# Reading a nanobody interface on a bacterial glutathione S-transferase

The target is the bacterial glutathione S-transferase GST-6.0: MSITLHHVPFSRSFRVLWLLEELGLSAQIVMHSIRAGTMRQPDMRALSPAGRVPALEIDGMCLFESGAIVEYLAETHPEAGLAALPGTPDRARYLQMVHFAETQASLLEQLNMSHVFLRDPAQASPTVIKLTTMRLHATLGALESLLGDQEFLLAQGFSAADIMMGFNLFAAPYYVDLAEFPKLCAYRDRIAARPAYVAARAKDGEQEFYTQDFYPVPEGA

The starting binder is a nanobody (VHH): QVQLQESGGGLVQAGGSLRLSCAASGRIRSIRIFGWYRQAPGKEREFVATIAVSGLTYYADSVKGRFTISRDNAKNTVYLQMNSLKPEDTAVYYCAATNNWNVIGGLEEGDYKYWGQGTQVTVSS

Structure prediction before any mutation:
């Protein structure tokens, strides 16, 4: 019956923290630190074999992968209307957007590794940073087009797809000037105004990775 | 480094109008949020209005319906159209800006990294 979320501030586990607020579910939040290595401890590795967050303890089991956790919670609380269930008009687009959000988040993680997490910054590849940034930029352009004039990603309204993608839009500005995408800017402001988002941000915690507001592609790349 | 330059302040009679401008310069990407704050003599600086690059706006209750914030994204310039001015609007008006995309709304002074020098607005009775 109890819910426990293993969380690192400003990471993909925020997707789950936010979804719990949208569902009105109470959870114990266990804070982890990448810098302190808390996710490598034996009890954490038993819950999350790769030592990563989010990990969610619920109903006598533990789930990892933020996308899986988000889909599971949305589908097991259908009264909230945050999933597009099989056989519904939005189902195909819902699946597409959830998985596209993970593709984009992987590019963001690669840029985090290159700009933020290397012990020796001289080991970063300017060429890989440039190519990864160009790919991220292309996915933002695609997302701008896919959103179009819609309020949210699905015709049915706000959904778990917006939670998956919304995290990316709060992380992407560290690497790409989001002002290039006016519809995404409006969309981001719209989802950030949600009371559940505001509540989740209050519980997120102090981040320990970013030291700059923007990380440019290195000169000469 | 972003530098902010306010203009358009001055003396106006109660019921009058004034338009403030603030231009951002320096090595900049688009400004994510501009804000206007004001400080009357002997009082703390207070929020007036804010505008995001998306066009989303917020206003202090004391100025709603009288003041309009707008921006020109191509020029990185923010404006404050002040109508139906009252003597209690007398203050130094400060332009503020942030490029931090994790700021929500821009309603608090701590949200802003860059501040202008201020421009005096005086409303006579």
């Amino acid at each position: 019956m109890s819910i426990t979320l293993h969380h690192v501030p400003f990471s993909r586990s925020f997707r789950v923290l936010w979804l719990l607020e949208e569902l009105g579910l109470s959870a114990q939040i266990v804070m982890h630190s990448i810098r302190a290595g808390t996710m490598r401890q034996p009890d954490m590795r038993a819950l999350s074999p790769a030592g990563r967050v989010p990990a969610l303890e619920i109903d006598g089991m533990c789930l990892f992968e933020s996308g899986a956790i988000v889909e599971y919670l949305a589908e097991t609380h259908p009264e909230a209307g945050l999933a597009a269930l099989p056989g519904t008009p939005d189902r195909a687009r819902y699946l597409q957007m959830v998985h596209f959000a993970e593709t984009q988040a992987s590019l963001l993680e690669q840029l985090n590794m290159s700009h933020v997490f290397l012990r020796d910054p001289a080991q970063a590849s300017p060429t890989v940073i440039k190519l990864t940034t160009m790919r991220l930029h292309a996915t933002l352009g695609a997302l701008e087009s896919l959103l179009g004039d819609q309020e949210f990603l699905l015709a049915q309204g706000f959904s778990a797809a917006d939670i998956m993608m919304g995290f990316n839009l709060f992380a992407a500005p560290y690497y790409v000037d989001l002002a290039e995408f006016p519809k995404l800017c409006a969309y981001r402001d719209r989802i950030a105004a949600r009371p559940a988002y505001v509540a989740a941000r209050a519980k997120d915690g102090e981040q320990e990775f970013y030291t700059q507001d923007f990380y440019p592609v290195p000169e000469g790349a | 480094q972003v530098q902010l330059q306010e203009s358009g302040g001055g003396l106006v009679q109660a019921g009058g109008s004034l338009r403030l401008s603030c231009a951002a310069s320096g090595r900049i990407r688009s400004i994510r949020i501009f804000g206007w704050y004001r400080q009357a003599p002997g009082k703390e600086r207070e929020f007036v209005a804010t505008i995001a690059v998306s066009g989303l706006t917020y206003y202090a209750d004391s100025v709603k319906g009288r003041f309009t914030i707008s921006r020109d994204n191509a020029k990185n310039t923010v404006y404050l159209q002040m109508n139906s001015l009252k003597p209690e609007d007398t203050a130094v008006y400060y332009c503020a800006a942030t490029n931090n995309w994790n700021v929500i709304g821009g309603l608090e002074e701590g949200d802003y990294k860059y501040w202008g020098q201020g421009t005096q607005v005086t409303v006579s009775s």

Residues are numbered sequentially along each chain, not by an antibody scheme. Nothing here is measured in a lab: the structures and the effect of every mutation are computed predictions.

The site is mostly helical. The target offers nonpolar surface at P173, L178 and C185, charges at D177, R188 and D189, and aromatic rings including F10, Y174, Y197 and F214. The nanobody meets it with all three binding loops, CDR1, CDR2 and CDR3.

All mutations are in the binder. Each variant is made from the best design so far, called the reference, and compared with it. At first, the reference is the starting design.

## CDR3 against the helices

W101S is predicted to be severely damaging. In the reference, the binder's W101 rests against target residues P173, L178, C185 and R188, and its backbone hydrogen-bonds to R188. With serine, no reliable bound structure emerges. Serine could still offer the backbone bond, so the likely loss is the broad indole ring that covers this patch.

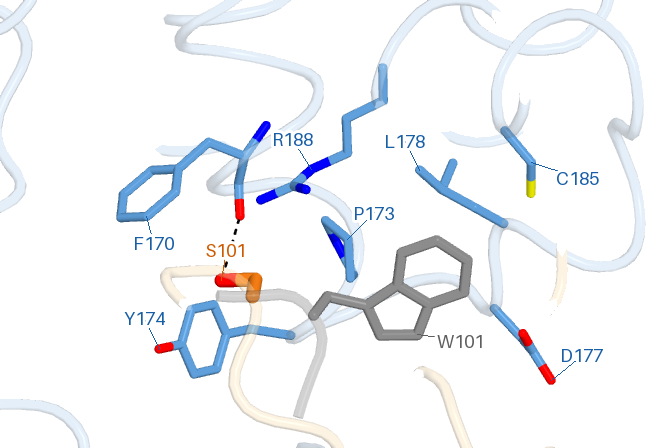
W101S, with the old side chain in gray, the new one in orange and target residues, including P173, L178, C185 and R188, in blue. Dashes in these pictures mark polar contacts in a single prediction; the description keeps to bonds found in a majority of the models.

I104F scores far below the reference. The binder's isoleucine lies against the target's Y197, whereas the phenylalanine variant cannot be placed on the target with confidence. Both side chains are hydrophobic, which suggests that the trouble is the size or shape of the rigid ring.

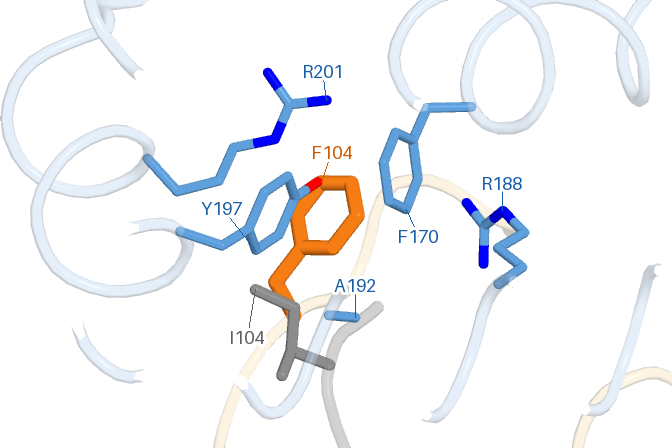
I104F near target residues F170, A192, Y197 and R201.

With N102P, the nanobody is predicted to bind much more weakly. Its N102 touches the target's F10 and hydrogen-bonds to Y174, but after the mutation the binding mode is uncertain. Proline removes the side-chain amide and restricts the backbone, and either change could unsettle the loop.

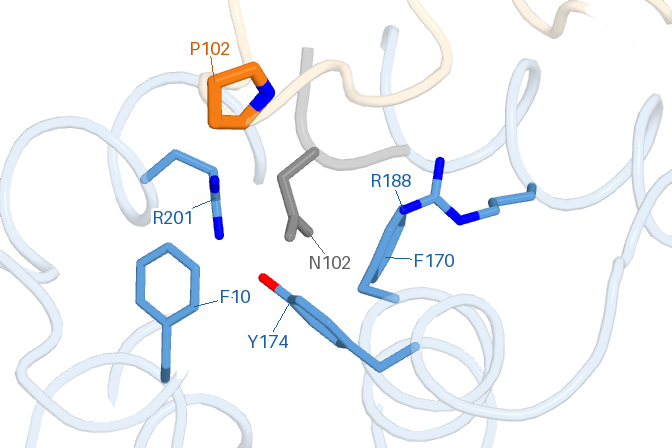
N102P laid onto the reference pose, near target residues F10, F170 and Y174.

## CDR1 and CDR2 beside the aspartates

Combining S30N in CDR1 with S54H in CDR2 is predicted to be highly damaging. The binder's S30 only grazes target residues D177 and A179, while its S54 sits against C185 and A186 and hydrogen-bonds to D189. The variant has no dependable pose. Histidine may be too bulky for the spot serine occupies, but the effects of the two mutations cannot be separated.

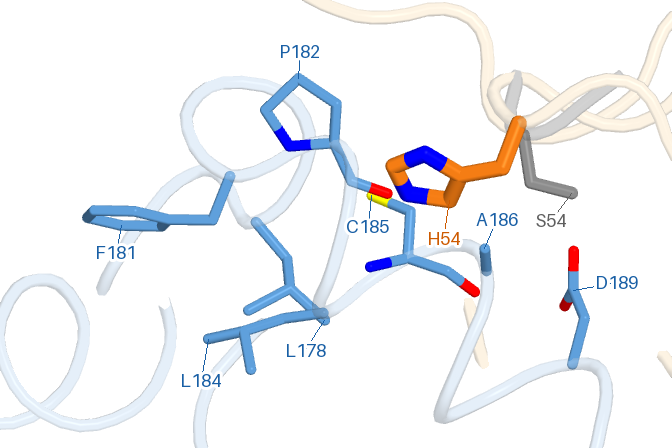
S54H laid onto the reference pose, near target residues C185, A186 and D189.

S30Y, made alone, scores well below the reference, another large drop. Serine's light contact with the target's D177 and A179 gives way to a complex too uncertain to interpret. A position with little contact is not necessarily free to change, and this one may lack room for a ring.

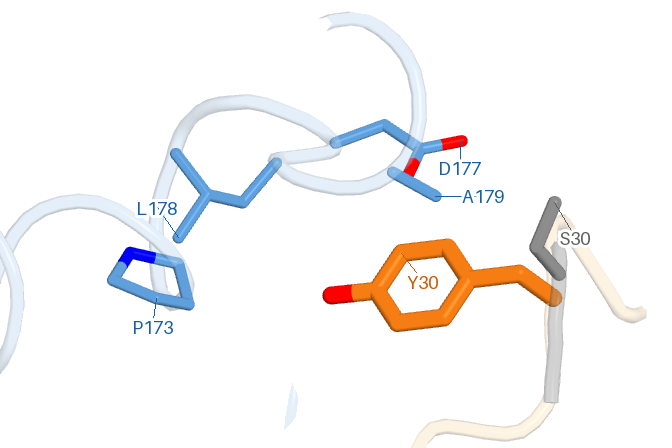
S30Y beside target residues D177, L178 and A179.

In CDR2, L56F is predicted to bind more weakly, though the drop is smaller than the earlier ones. Leucine leans on the target's D189, and the variant yields no trustworthy contacts to compare. A flat aromatic ring may fit less comfortably against that aspartate.

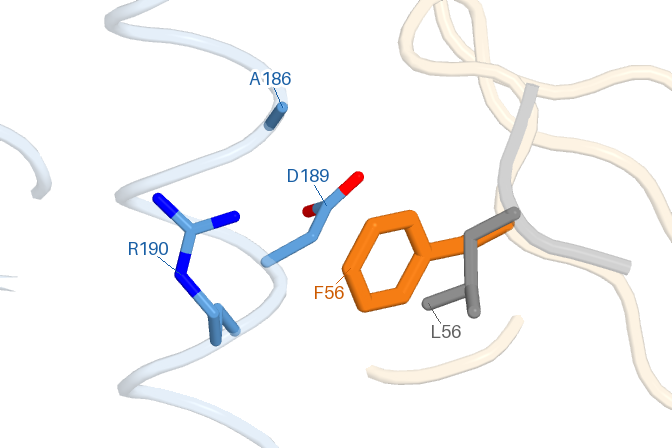
L56F with target residues A186, D189 and R190.

A52E is predicted to be damaging. The binder's alanine just brushes the target's D189, and with glutamate the nanobody has no well-defined placement. Repulsion between neighboring carboxylates is a plausible cause.

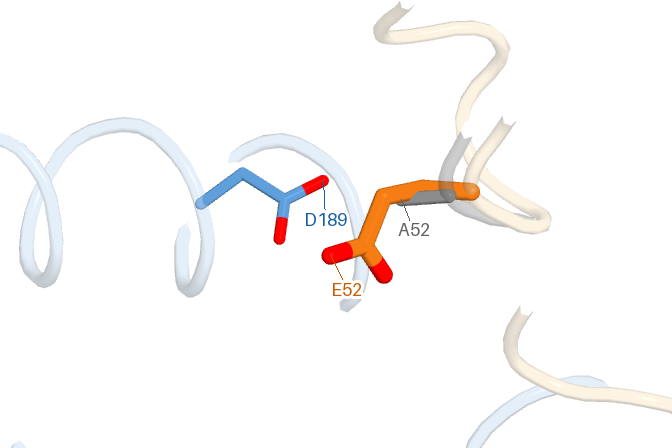
A52E beside the target's D189.

The S54Y variant scores far below the reference. Serine fits against the target's C185 and A186 while its hydroxyl reaches D189, and tyrosine leaves the pose unresolved. It also carries a hydroxyl, but at the far end of a ring, probably too far out to make the same bond without displacing CDR2.

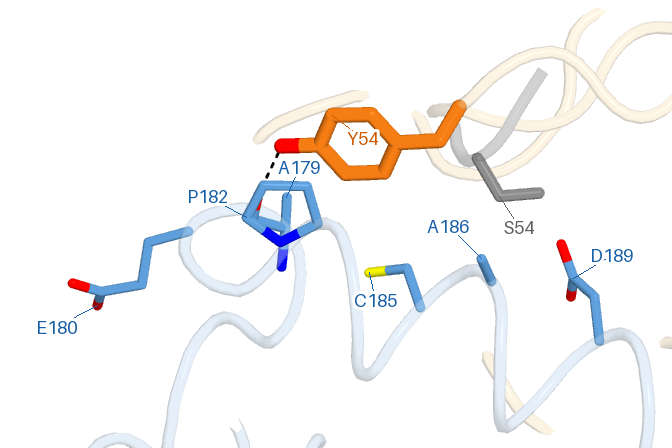
S54Y near target residues P182, C185, A186 and D189.

## Positions 102 and 52, facing Y174 and D189

Back in CDR3, N102I is predicted to weaken binding greatly. Asparagine's contact with the target's F10 and hydrogen bond to Y174 have no convincing replacement, as the variant's position is uncertain. Isoleucine is nonpolar and branches close to the backbone. Despite the aromatic surroundings, hydrophobicity alone does not seem to be enough.

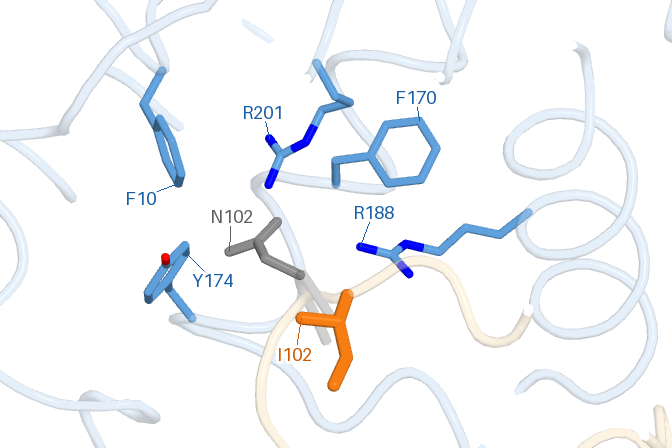
N102I laid onto the reference pose, with target residues F10, F170 and Y174.

A52K is predicted to be tolerated, scoring about level with the reference. Like alanine, lysine barely reaches the target's D189, and no salt bridge appears. Elsewhere, the binder's I104 loses contact with the target's Y197. The contrast with A52E fits the idea that negative charge is unwelcome here, although positive charge brings no net gain. The starting design remains the reference.

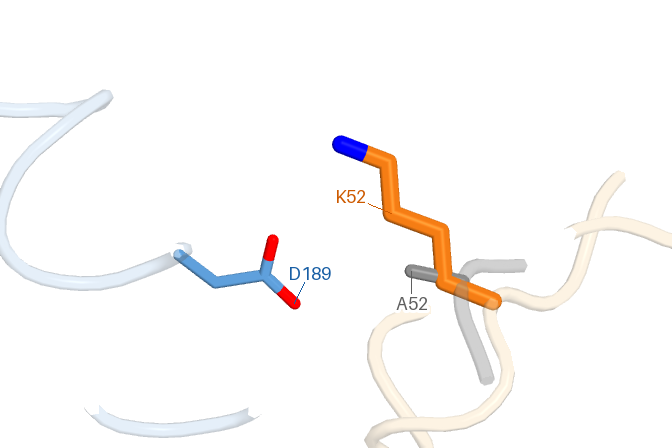
A52K beside the target's D189.

N102Q is predicted to be advantageous and becomes the new reference. Where asparagine touches the target's F10 and hydrogen-bonds to Y174, glutamine lies against F170 and Y174 and hydrogen-bonds to the backbone of F170. Its extra methylene probably lets the same amide group reach a new partner. Other CDR3 contacts shift too: the binder's N100 now meets the target's D213, and its I104 leaves Y197.

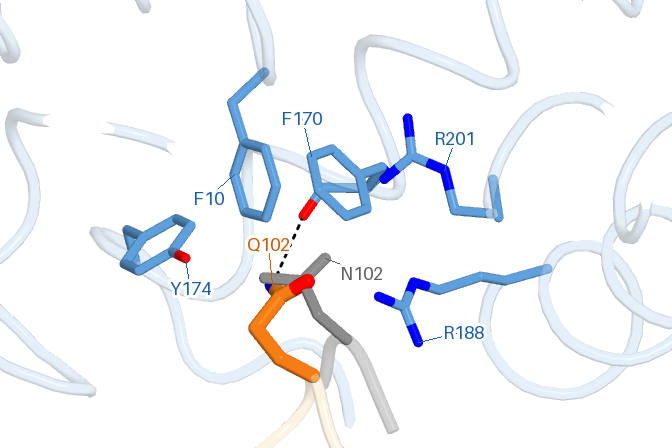
N102Q among target residues F10, F170 and Y174.

Adding A52L and N99L together gives a variant that scores above the N102Q reference, and both are carried forward. At binder position 52, leucine skims the target's D189 just as alanine does. Position 99, in CDR3, has no consistent target contact before or after. The contacts do not explain the gain, and neither mutation can be credited alone.

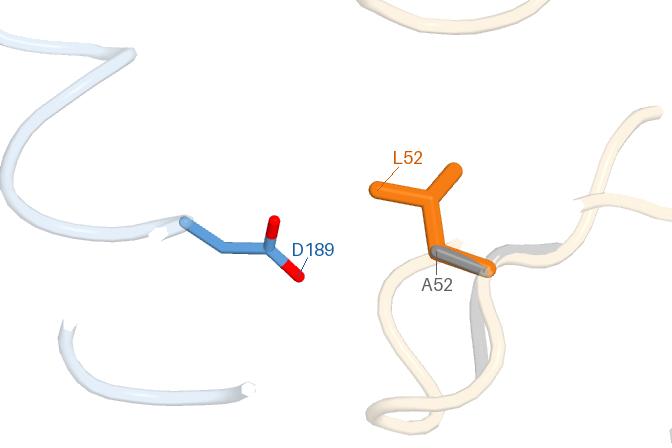
A52L beside the target's D189.

## CDR1 and CDR3 around R188 and F170

With R32Y in CDR1, the nanobody is predicted to bind more tightly, and this variant takes over as the reference. The binder's R32 forms a salt bridge with the target's D189, but it also sits close to the positively charged R188. Tyrosine gives up the salt bridge and hydrogen-bonds to R188 instead. Turning a repulsion into a hydrogen bond appears to be worth more than the lost ion pair, a reason to judge a salt bridge together with its neighbors.

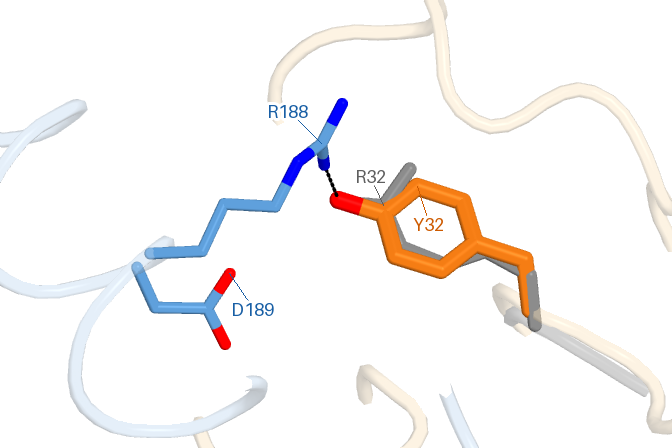
R32Y with target residues R188 and D189.

Q102H scores below the reference, so glutamine stays. In the current reference, the binder's Q102 touches the target's F10 as well as F170 and Y174. Histidine keeps the contacts with F170 and Y174 and the hydrogen bond to F170's backbone, but misses F10. That is at most a partial explanation, since N102Q scored above its own reference without touching F10. A flexible amide may simply fit better than a rigid imidazole.

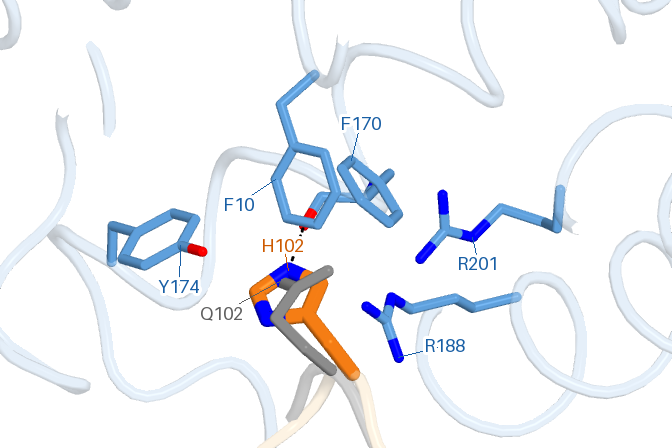
Q102H among target residues F10, F170 and Y174.

## The whole interface

The best design overall carries R32Y, A52L, N99L and N102Q. It scores far above the starting nanobody, and its interface is predicted with confidence.

Its sequence is: QVQLQESGGGLVQAGGSLRLSCAASGRIRSIYIFGWYRQAPGKEREFVATILVSGLTYYADSVKGRFTISRDNAKNTVYLQMNSLKPEDTAVYYCAATLNWQVIGGLEEGDYKYWGQGTQVTVSS

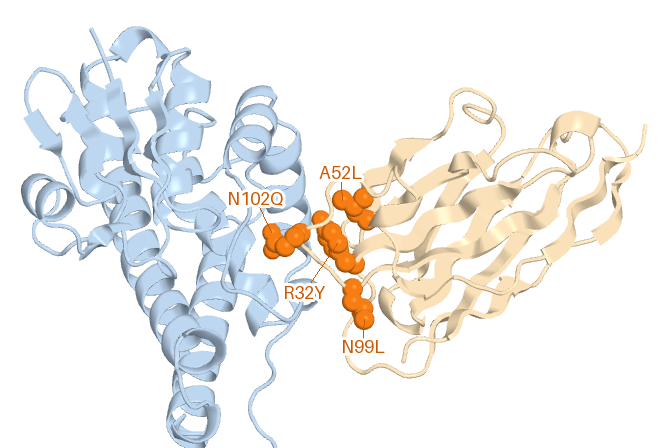
The final complex, with the target in pale blue, the binder in pale orange and side chains that differ from the start as orange spheres.

In CDR3, the predictions favor a large aromatic side chain followed by a long, neutral polar one. The binder's W101 covers target residues P173, L178, A179, C185 and R188. Its Q102 lies among F10, F170 and Y174 and bonds to the F170 backbone, faring better than asparagine or histidine. Proline and isoleucine at 102, and serine at 101, are strongly disfavored.

Around the target's R188 and D189, the predictions favor neutral hydrogen-bonding partners: the binder's Y32 for R188 and its small S54 for D189. Supporting contacts pair the binder's V53, L56, R29 and N100 with the target's C185, D189, F214 and D213, respectively, and the binder's S30 now hydrogen-bonds to D177. Leucines at 52 and 99 are favored as a pair, for reasons that remain unclear.

The predictions argue against an acidic residue at binder position 52 and against the aromatic replacements tried at 30, 54, 56 and 104. In the modelled complex, the useful places for rings are position 101, over the nonpolar patch, and position 32, within hydrogen-bonding reach of the target's R188.